# A nanobody against an NTF2-family protein

The target is a nuclear transport factor 2 (NTF2) family protein from Streptacidiphilus, or possibly one domain of it. Its site is largely helical, with neighbouring loops and strands, and offers both hydrophobic side chains and accessible backbone.

Target sequence: MNTNTTEISRNVVEAYIEALSSGRIDDAKAMFAEDATWTLGGDLPMSGTWHGRKGIFEDFLGLAFGRLDATTVALNTTNLVAVGDTVVVEWTSDATARDGGHYHQQCAGFFIVRDGLIAAVREYFDTDHARRVLFAA

Starting nanobody sequence: EVQLVESGGGLVQAGGSLRLFCAASGFSISKLYMAWLRQAPGKRREWVALIDSDGSTDYADSVKDRFTISRDNAKNTVSLQMNSLKPEDTAIYFCARFALYFFNLWGQGTQVTVSS

This is the structural model for those sequences.
Amino acid sequence: MNTNTTEISRNVVEAYIEALSSGRIDDAKAMFAEDATWTLGGDLPMSGTWHGRKGIFEDFLGLAFGRLDATTVALNTTNLVAVGDTVVVEWTSDATARDGGHYHQQCAGFFIVRDGLIAAVREYFDTDHARRVLFAA
Amino acid sequence: EVQLVESGGGLVQAGGSLRLFCAASGFSISKLYMAWLRQAPGKRREWVALIDSDGSTDYADSVKDRFTISRDNAKNTVSLQMNSLKPEDTAIYFCARFALYFFNLWGQGTQVTVSS
Repeated sequence: MNTNTTEISRNVVEAYIEALSSGRIDDAKAMFAEDATWTLGGDLPMSGTWHGRKGIFEDFLGLAFGRLDATTVALNTTNLVAVGDTVVVEWTSDATARDGGHYHQQCAGFFIVRDGLIAAVREYFDTDHARRVLFAA
Repeated sequence: EVQLVESGGGLVQAGGSLRLFCAASGFSISKLYMAWLRQAPGKRREWVALIDSDGSTDYADSVKDRFTISRDNAKNTVSLQMNSLKPEDTAIYFCARFALYFFNLWGQGTQVTVSS
């Protein structure tokens, strides 16, 4: 019962994943704090920190998906580990790039839960693969 | 079992109309963004129309003012009214659940053929 921050954090992130997988986009956005951040590591054009629900779900995700054929995208959660206020999620992202290349990404994200909401996400993946497939000159 | 089932396709002459229906089962569409997409022979699948949970709509330029997407949450269905059909509208039409920039549930599709 005062159990624990781990169970609360896990439940919040699982609810987010369930809302996304069920197509409940507004519910998924509402799982984030209004001032939440999403940070993508590396040096890609979309790398850096994105602020607020609009910055995350419109600006960041717009850049991330804008080079993919949306009809080919598949996201699959492959692992979830929760400790304290931190939930680490692993997932795959598979798609065809708009120019025909095959995009096969393995992702990890550190979801930080505060006050029952996702306050921050730190995401990491193979930036060399993303650069070669999605951002090649 | 979660599924989408399209119906209403068929053969129609250019200038004609068809109405497509999509029935969802195993889940409610009431909070969801739903879409129609199509795939012409030899082409990639393309989106056609989108309707959000509050009824707002968006259309591909190629079908604006000719196609109308609508939803009936009580019947758990989505429809696509297609008017002034052209041969280039010939395609398999799919109903899909939108999940923010991509689609994560698809029907089997219904064929629309527009003869000249």

Numbering is sequential along each chain and follows no antibody convention. All structures and effects described here are computed predictions, with no binding measured. Each mutant is made from, and compared with, the best design so far, called the template.

## CDR3 and the hydrophobic patch

By the model's reckoning, the F102V mutant is a far weaker binder than the template. Phe102, in the binder's CDR3 loop, rests against target Phe65, Val73 and Leu75, whereas the mutant cannot be placed reliably. Valine probably gives up the ring's reach and offers no new interaction in return.

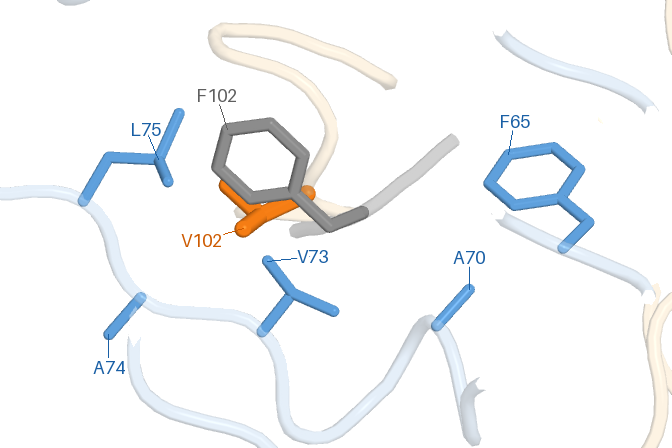
F102V near target Phe65, Val73 and Leu75, with the old side chain gray, the new one orange and target residues blue. These views use one predicted model apiece and draw its polar contacts as dashes; the discussion ignores those that don't recur across predictions.

Carrying L100M, the binder forms a predicted interaction weaker than the template's. Its Leu100 nestles among target Ile25, Phe57 and Leu61; with methionine, the binding geometry is uncertain. Both residues are hydrophobic, so the longer, more flexible chain may simply fit less well.

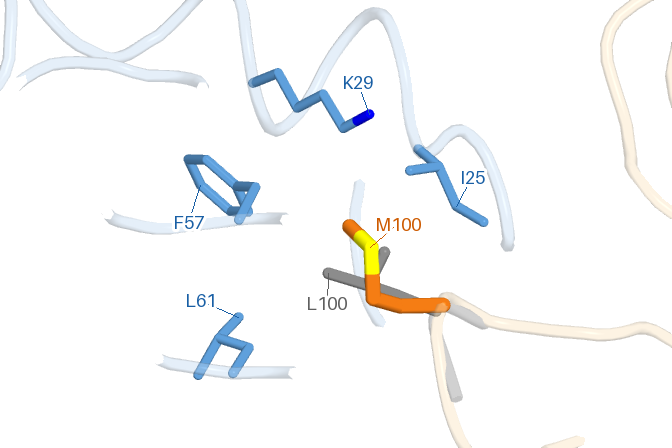
L100M among target Ile25, Phe57 and Leu61.

Taken alone, L100S is expected to make binding far looser than the template's. No dependable complex emerges, but a small, polar serine would presumably leave leucine's hydrophobic niche mostly empty.

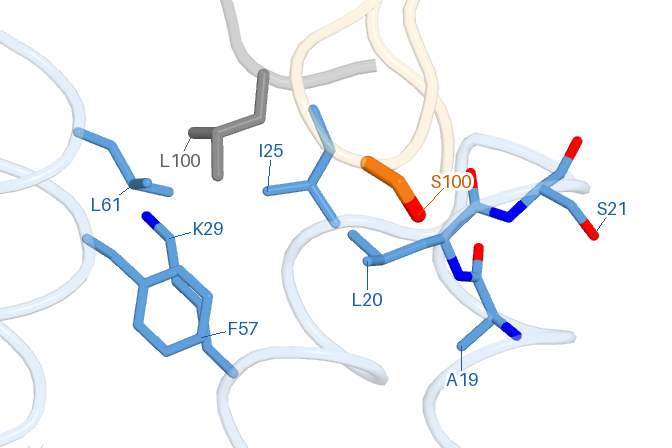
L100S laid onto the template's pose, near target Ile25, Phe57 and Leu61.

With Y101K on the binder, computed affinity falls far below the template's. Binder Tyr101 lies against target Leu61, Gly62 and Phe65 and hydrogen-bonds to the backbone of Glu58. Lysine's contacts are unresolved, though a flexible, charged chain seems ill suited to this mostly nonpolar surface.

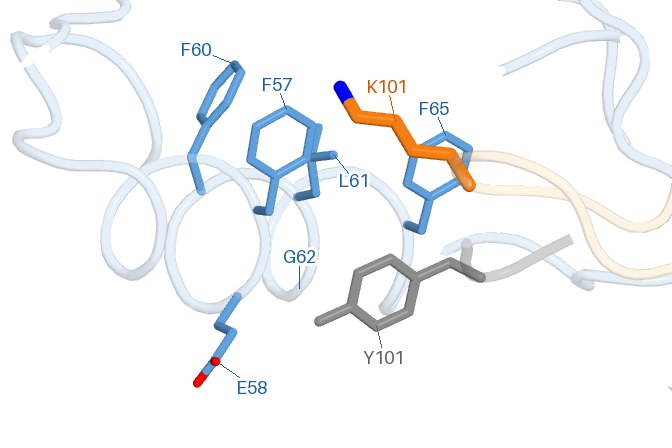
Y101K laid onto the template's pose, near target Glu58, Leu61 and Phe65.

The model makes Y101G a much weaker binder than the template and finds no clear orientation for it. Glycine removes both ring and hydroxyl, and may also loosen the loop.

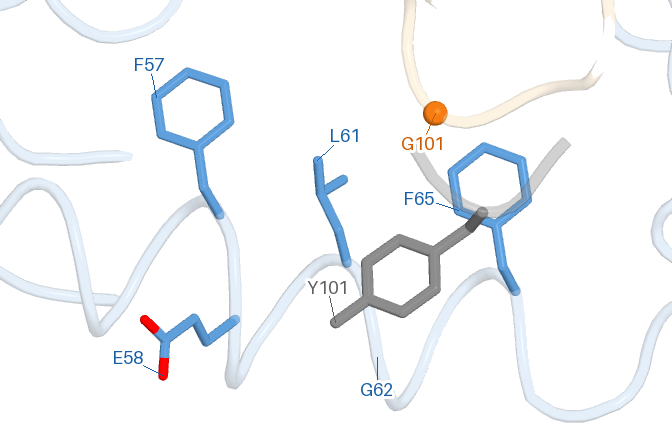
Y101G overlaid on the template's pose, beside target Leu61, Gly62 and Phe65.

With Y101N, the modelled interaction is far weaker than the template's, and its geometry is doubtful. Asparagine can form hydrogen bonds, but it is probably too short to reach tyrosine's partner or cover the same surface.

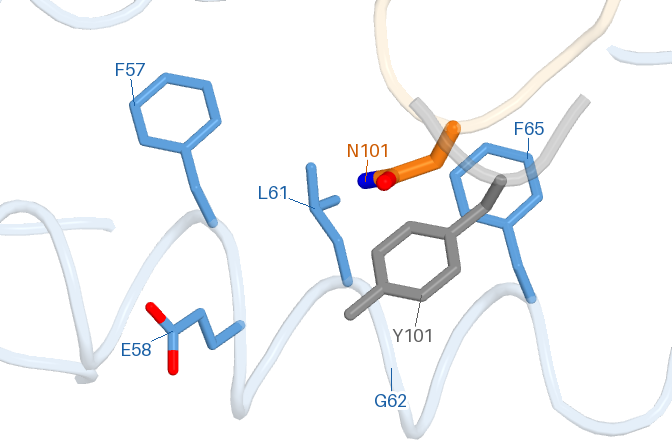
Y101N overlaid on the template's pose, beside target Glu58, Leu61 and Phe65.

On its own, A99Y is predicted to leave the binder far less tightly bound than the template. Binder Ala99 only grazes target Leu20 and Ile25, and the mutant has no trustworthy placement. Light contact need not mean spare room: tyrosine may crowd the target or distort CDR3. The starting design remains the template.

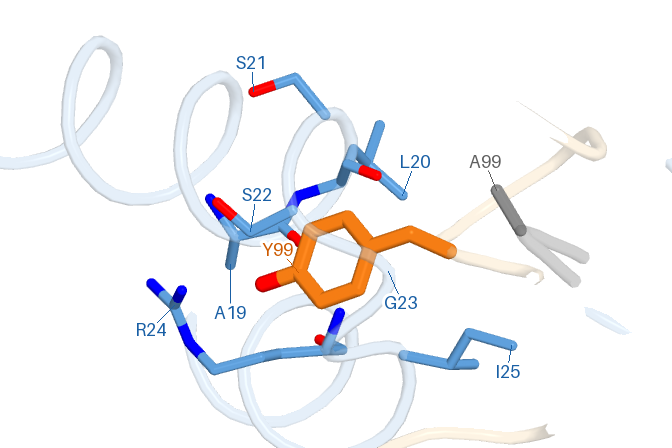
A99Y laid onto the template's pose, near target Leu20, Gly23 and Ile25.

## CDR1 outside the contact area

With S28T on the binder, predicted affinity rises above the template's. Neither serine nor threonine at this CDR1 position keeps a lasting contact with the target, so the contacts do not explain the gain. S28T is carried forward.

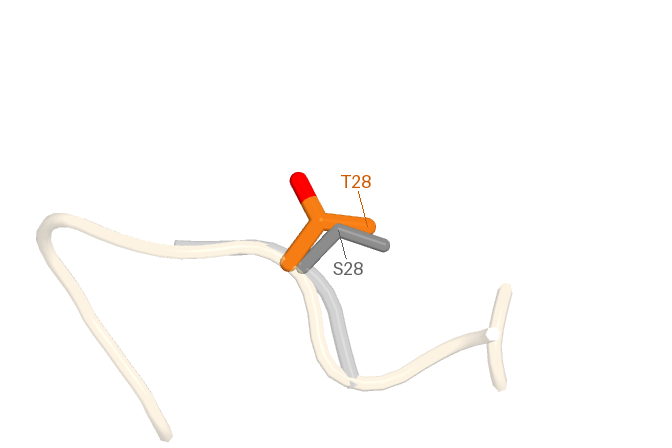
S28T, with no target residue close enough to be drawn.

## CDR3 across strand, helices and loop

By the model's reckoning, F102N gives a stronger binder than the template. Phenylalanine's packing against target Phe65 and Leu75 is lost, but Asn102 still touches Val73 and hydrogen-bonds to its backbone, just before a strand. Valine's side chain cannot make that bond, which may explain why the two smaller residues fare so differently.

Other contacts shift too. Binder Tyr101 leaves target Gly62 and the backbone of Phe57 and Glu58, hydrogen-bonding instead to Tyr16 and settling against Leu20. Binder Tyr33 gains contact with target Asp26. The benefit may come partly from this rearrangement, and F102N joins S28T in the template.

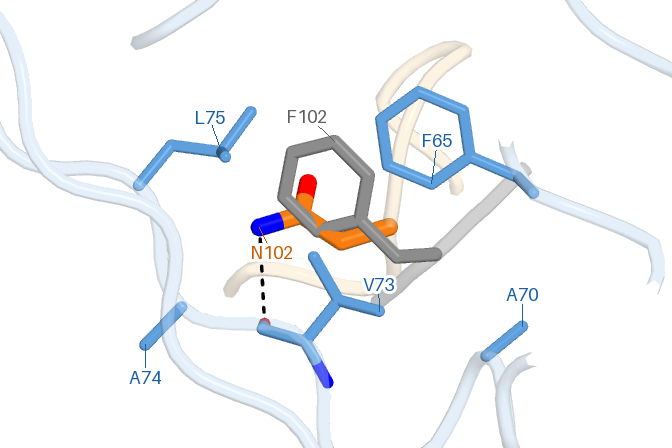
F102N beside target Phe65, Val73 and Leu75.

Carrying F98W, the binder has a far weaker computed interaction than the template. Its Phe98 leans on target Ile25, while the mutant finds no convincing fit. Tryptophan preserves aromatic character, but its double ring may be too bulky here.

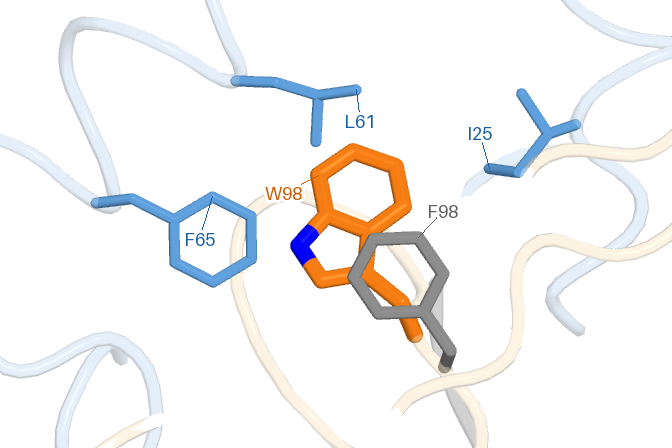
F98W near target Ile25, Leu61 and Phe65.

Taken alone, the L100Y mutant is expected to bind far less tightly than the template. Binder Leu100 now touches target Leu20 as well as Ile25, Phe57 and Leu61. Tyrosine's position is uncertain, but it plausibly overfills this niche and brings a hydroxyl into nonpolar surroundings.

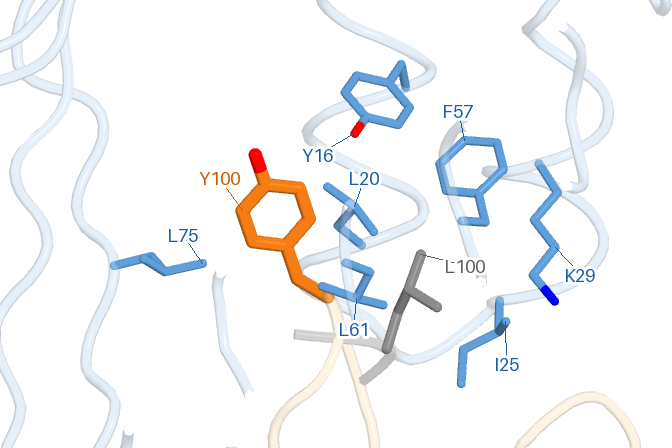
L100Y laid onto the template's pose, among target Leu20, Ile25, Phe57 and Leu61.

With Y101R, modelled affinity drops steeply from the template's. Binder Tyr101 at this stage lies against target Leu20, Leu61, Phe65 and Leu75 while bonding to Tyr16. Arginine yields no reliable structure for the complex; although long and able to donate hydrogen bonds, it would probably bury a charge among hydrophobic residues.

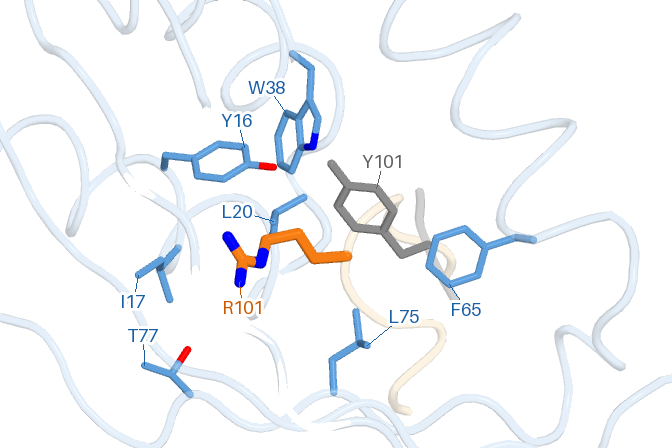
Y101R overlaid on the template's pose, near target Tyr16, Leu20, Phe65 and Leu75.

The model rates R97Y a far weaker binder than the template. Binder Arg97 hydrogen-bonds to the backbone of target Ser21 and Ser22 and lies along Ser22 and Gly23, where a helix ends. The mutant's contacts cannot be established. Arginine suits the exposed carbonyls typical of such helix ends, and tyrosine's hydroxyl is unlikely to replace it.

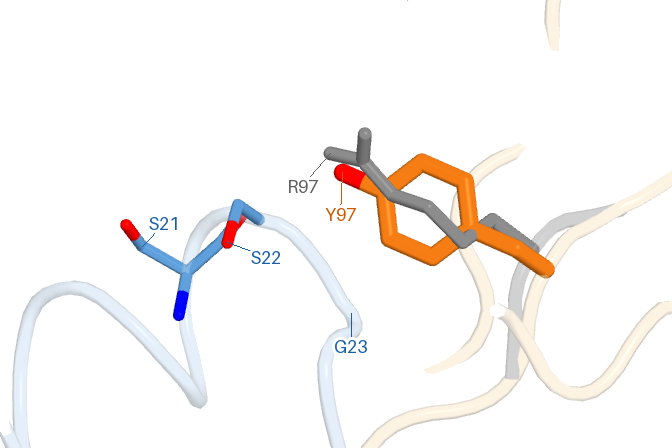
R97Y laid onto the template's pose, beside target Ser21, Ser22 and Gly23.

Bearing F98L, the binder forms a much weaker predicted interaction than the template, with no well-defined arrangement. Leucine may fail to reproduce the flat ring's contact with target Ile25, or its support of the loop. Since tryptophan also loses, the position appears to depend on phenylalanine's particular size and shape.

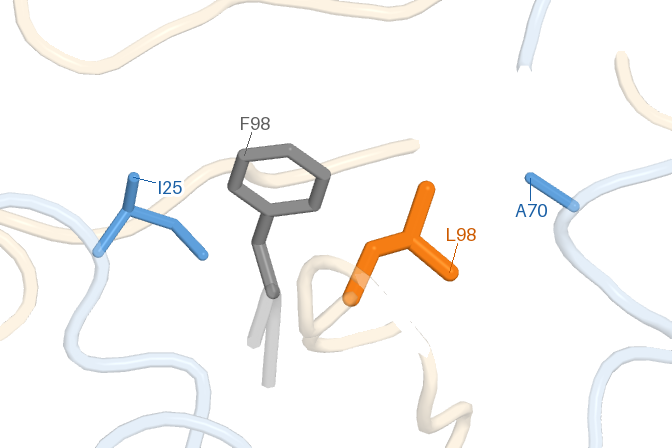
F98L near target Ile25 and Ala70.

By itself, Y101D is predicted to bind far more loosely than the template. Its placement is unsettled, but aspartate would likely lose the ring's packing, fall short of target Tyr16 and put a negative charge near the target's leucines.

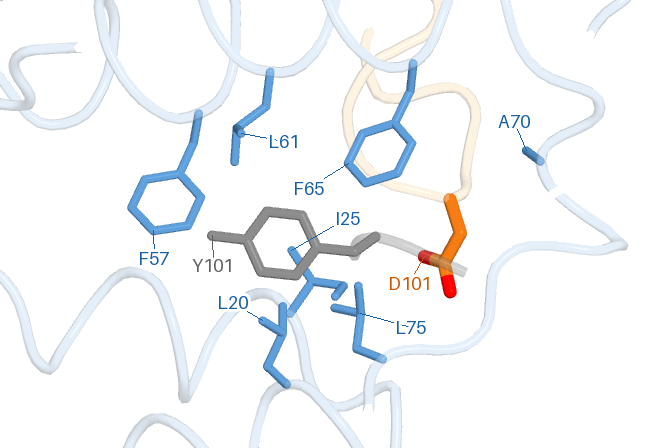
Y101D near target Leu20, Leu61, Phe65 and Leu75.

## Around the target's Gly23 loop

With L32N on the binder, computed affinity increases over the template's. Leu32, in CDR1, rests on target Gly23 and Arg24, whereas Asn32 hydrogen-bonds to the backbone of Ser22 and Gly23. The binder's neighbouring Lys31 also gains contact with target Arg24 and a salt bridge to Asp27. An amide seems to suit this polar turn better than a hydrocarbon, though the salt bridge may contribute. L32N enters the template.

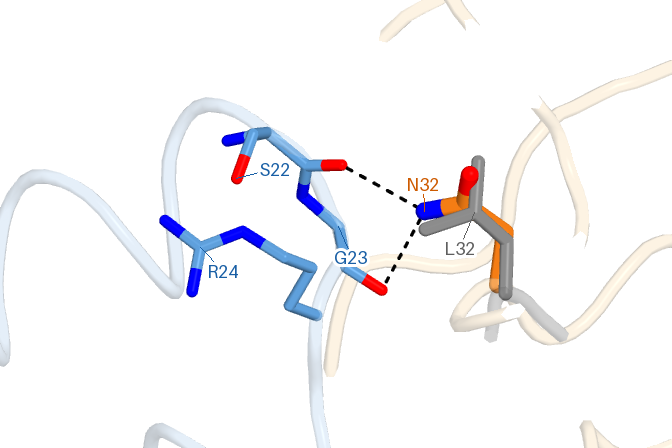
L32N beside target Ser22, Gly23 and Arg24.

In the model's estimate, A99E is a far weaker binder than the template. Binder Ala99 brushes target Leu20, Gly23 and Ile25, and the mutant cannot be positioned with confidence. As with tyrosine, added bulk is a likely cause, here perhaps compounded by charge.

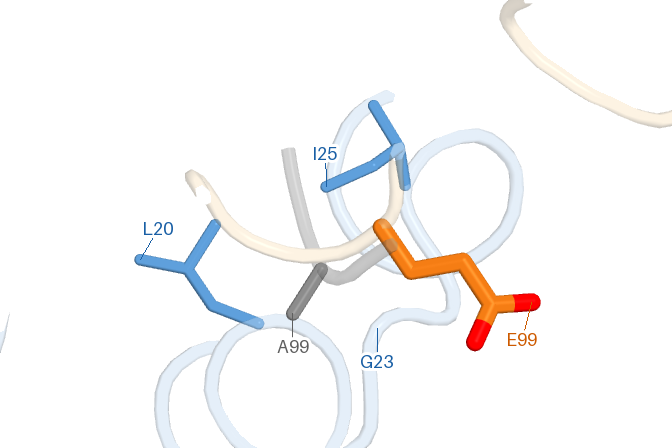
A99E near target Leu20, Gly23 and Ile25.

Carrying L100I, the binder forms a weaker modelled interaction than the template. Ile100 keeps leucine's contacts with target Leu20, Ile25 and Phe57 but loses Leu61. Moving the branch closer to the backbone apparently leaves part of the niche unfilled, and leucine is retained.

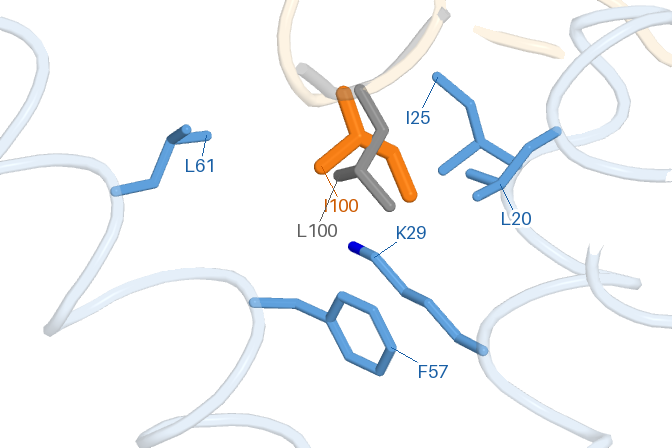
L100I among target Leu20, Ile25, Phe57 and Leu61.

## The whole interface

The best design combines S28T, L32N and F102N. It is predicted to bind far better than the starting nanobody, and its interface is modelled with confidence.

Final sequence: EVQLVESGGGLVQAGGSLRLFCAASGFTISKNYMAWLRQAPGKRREWVALIDSDGSTDYADSVKDRFTISRDNAKNTVSLQMNSLKPEDTAIYFCARFALYNFNLWGQGTQVTVSS

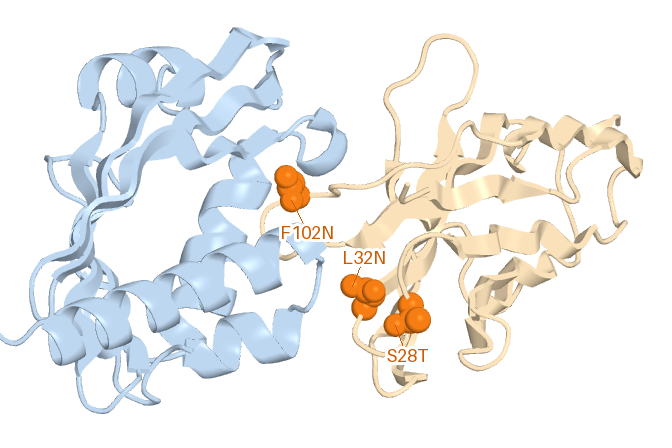
The final complex, with the target pale blue, the binder pale orange and the side chains changed by S28T, L32N and F102N as orange spheres.

The predictions favor a closely fitted hydrophobic centre in CDR3. Binder Phe98 rests on target Ile25, and binder Leu100 fits among target Leu20, Ile25, Phe57 and Leu61. Binder Tyr101 supplies a ring for the target's leucines and a hydrogen bond to its Tyr16. Position 99 does best as a small alanine.

Around this centre, they favor polar side chains that bond to the target's backbone: binder Arg97 and Asn32 along target Ser21 to Gly23, and binder Asn102 at target Val73. Threonine is preferred to serine at binder position 28, for no evident reason.

Further contacts appear in the final model but are untested by substitution. Binder Asn104 bonds to the backbone of target Leu20 and Ser21, binder Tyr33 and Ser53 bond to target Asp26, and binder Lys31 pairs with target Asp27. Binder Phe103 and Trp106 lie against target Thr71.

The predictions disfavor bulk at binder position 99, valine at 102, tyrosine in place of Arg97, and charged or small residues in place of Tyr101. At positions 98 and 100, even the conservative hydrophobic exchanges tried lose ground, which suggests that this target asks for the right shape as well as the right polarity.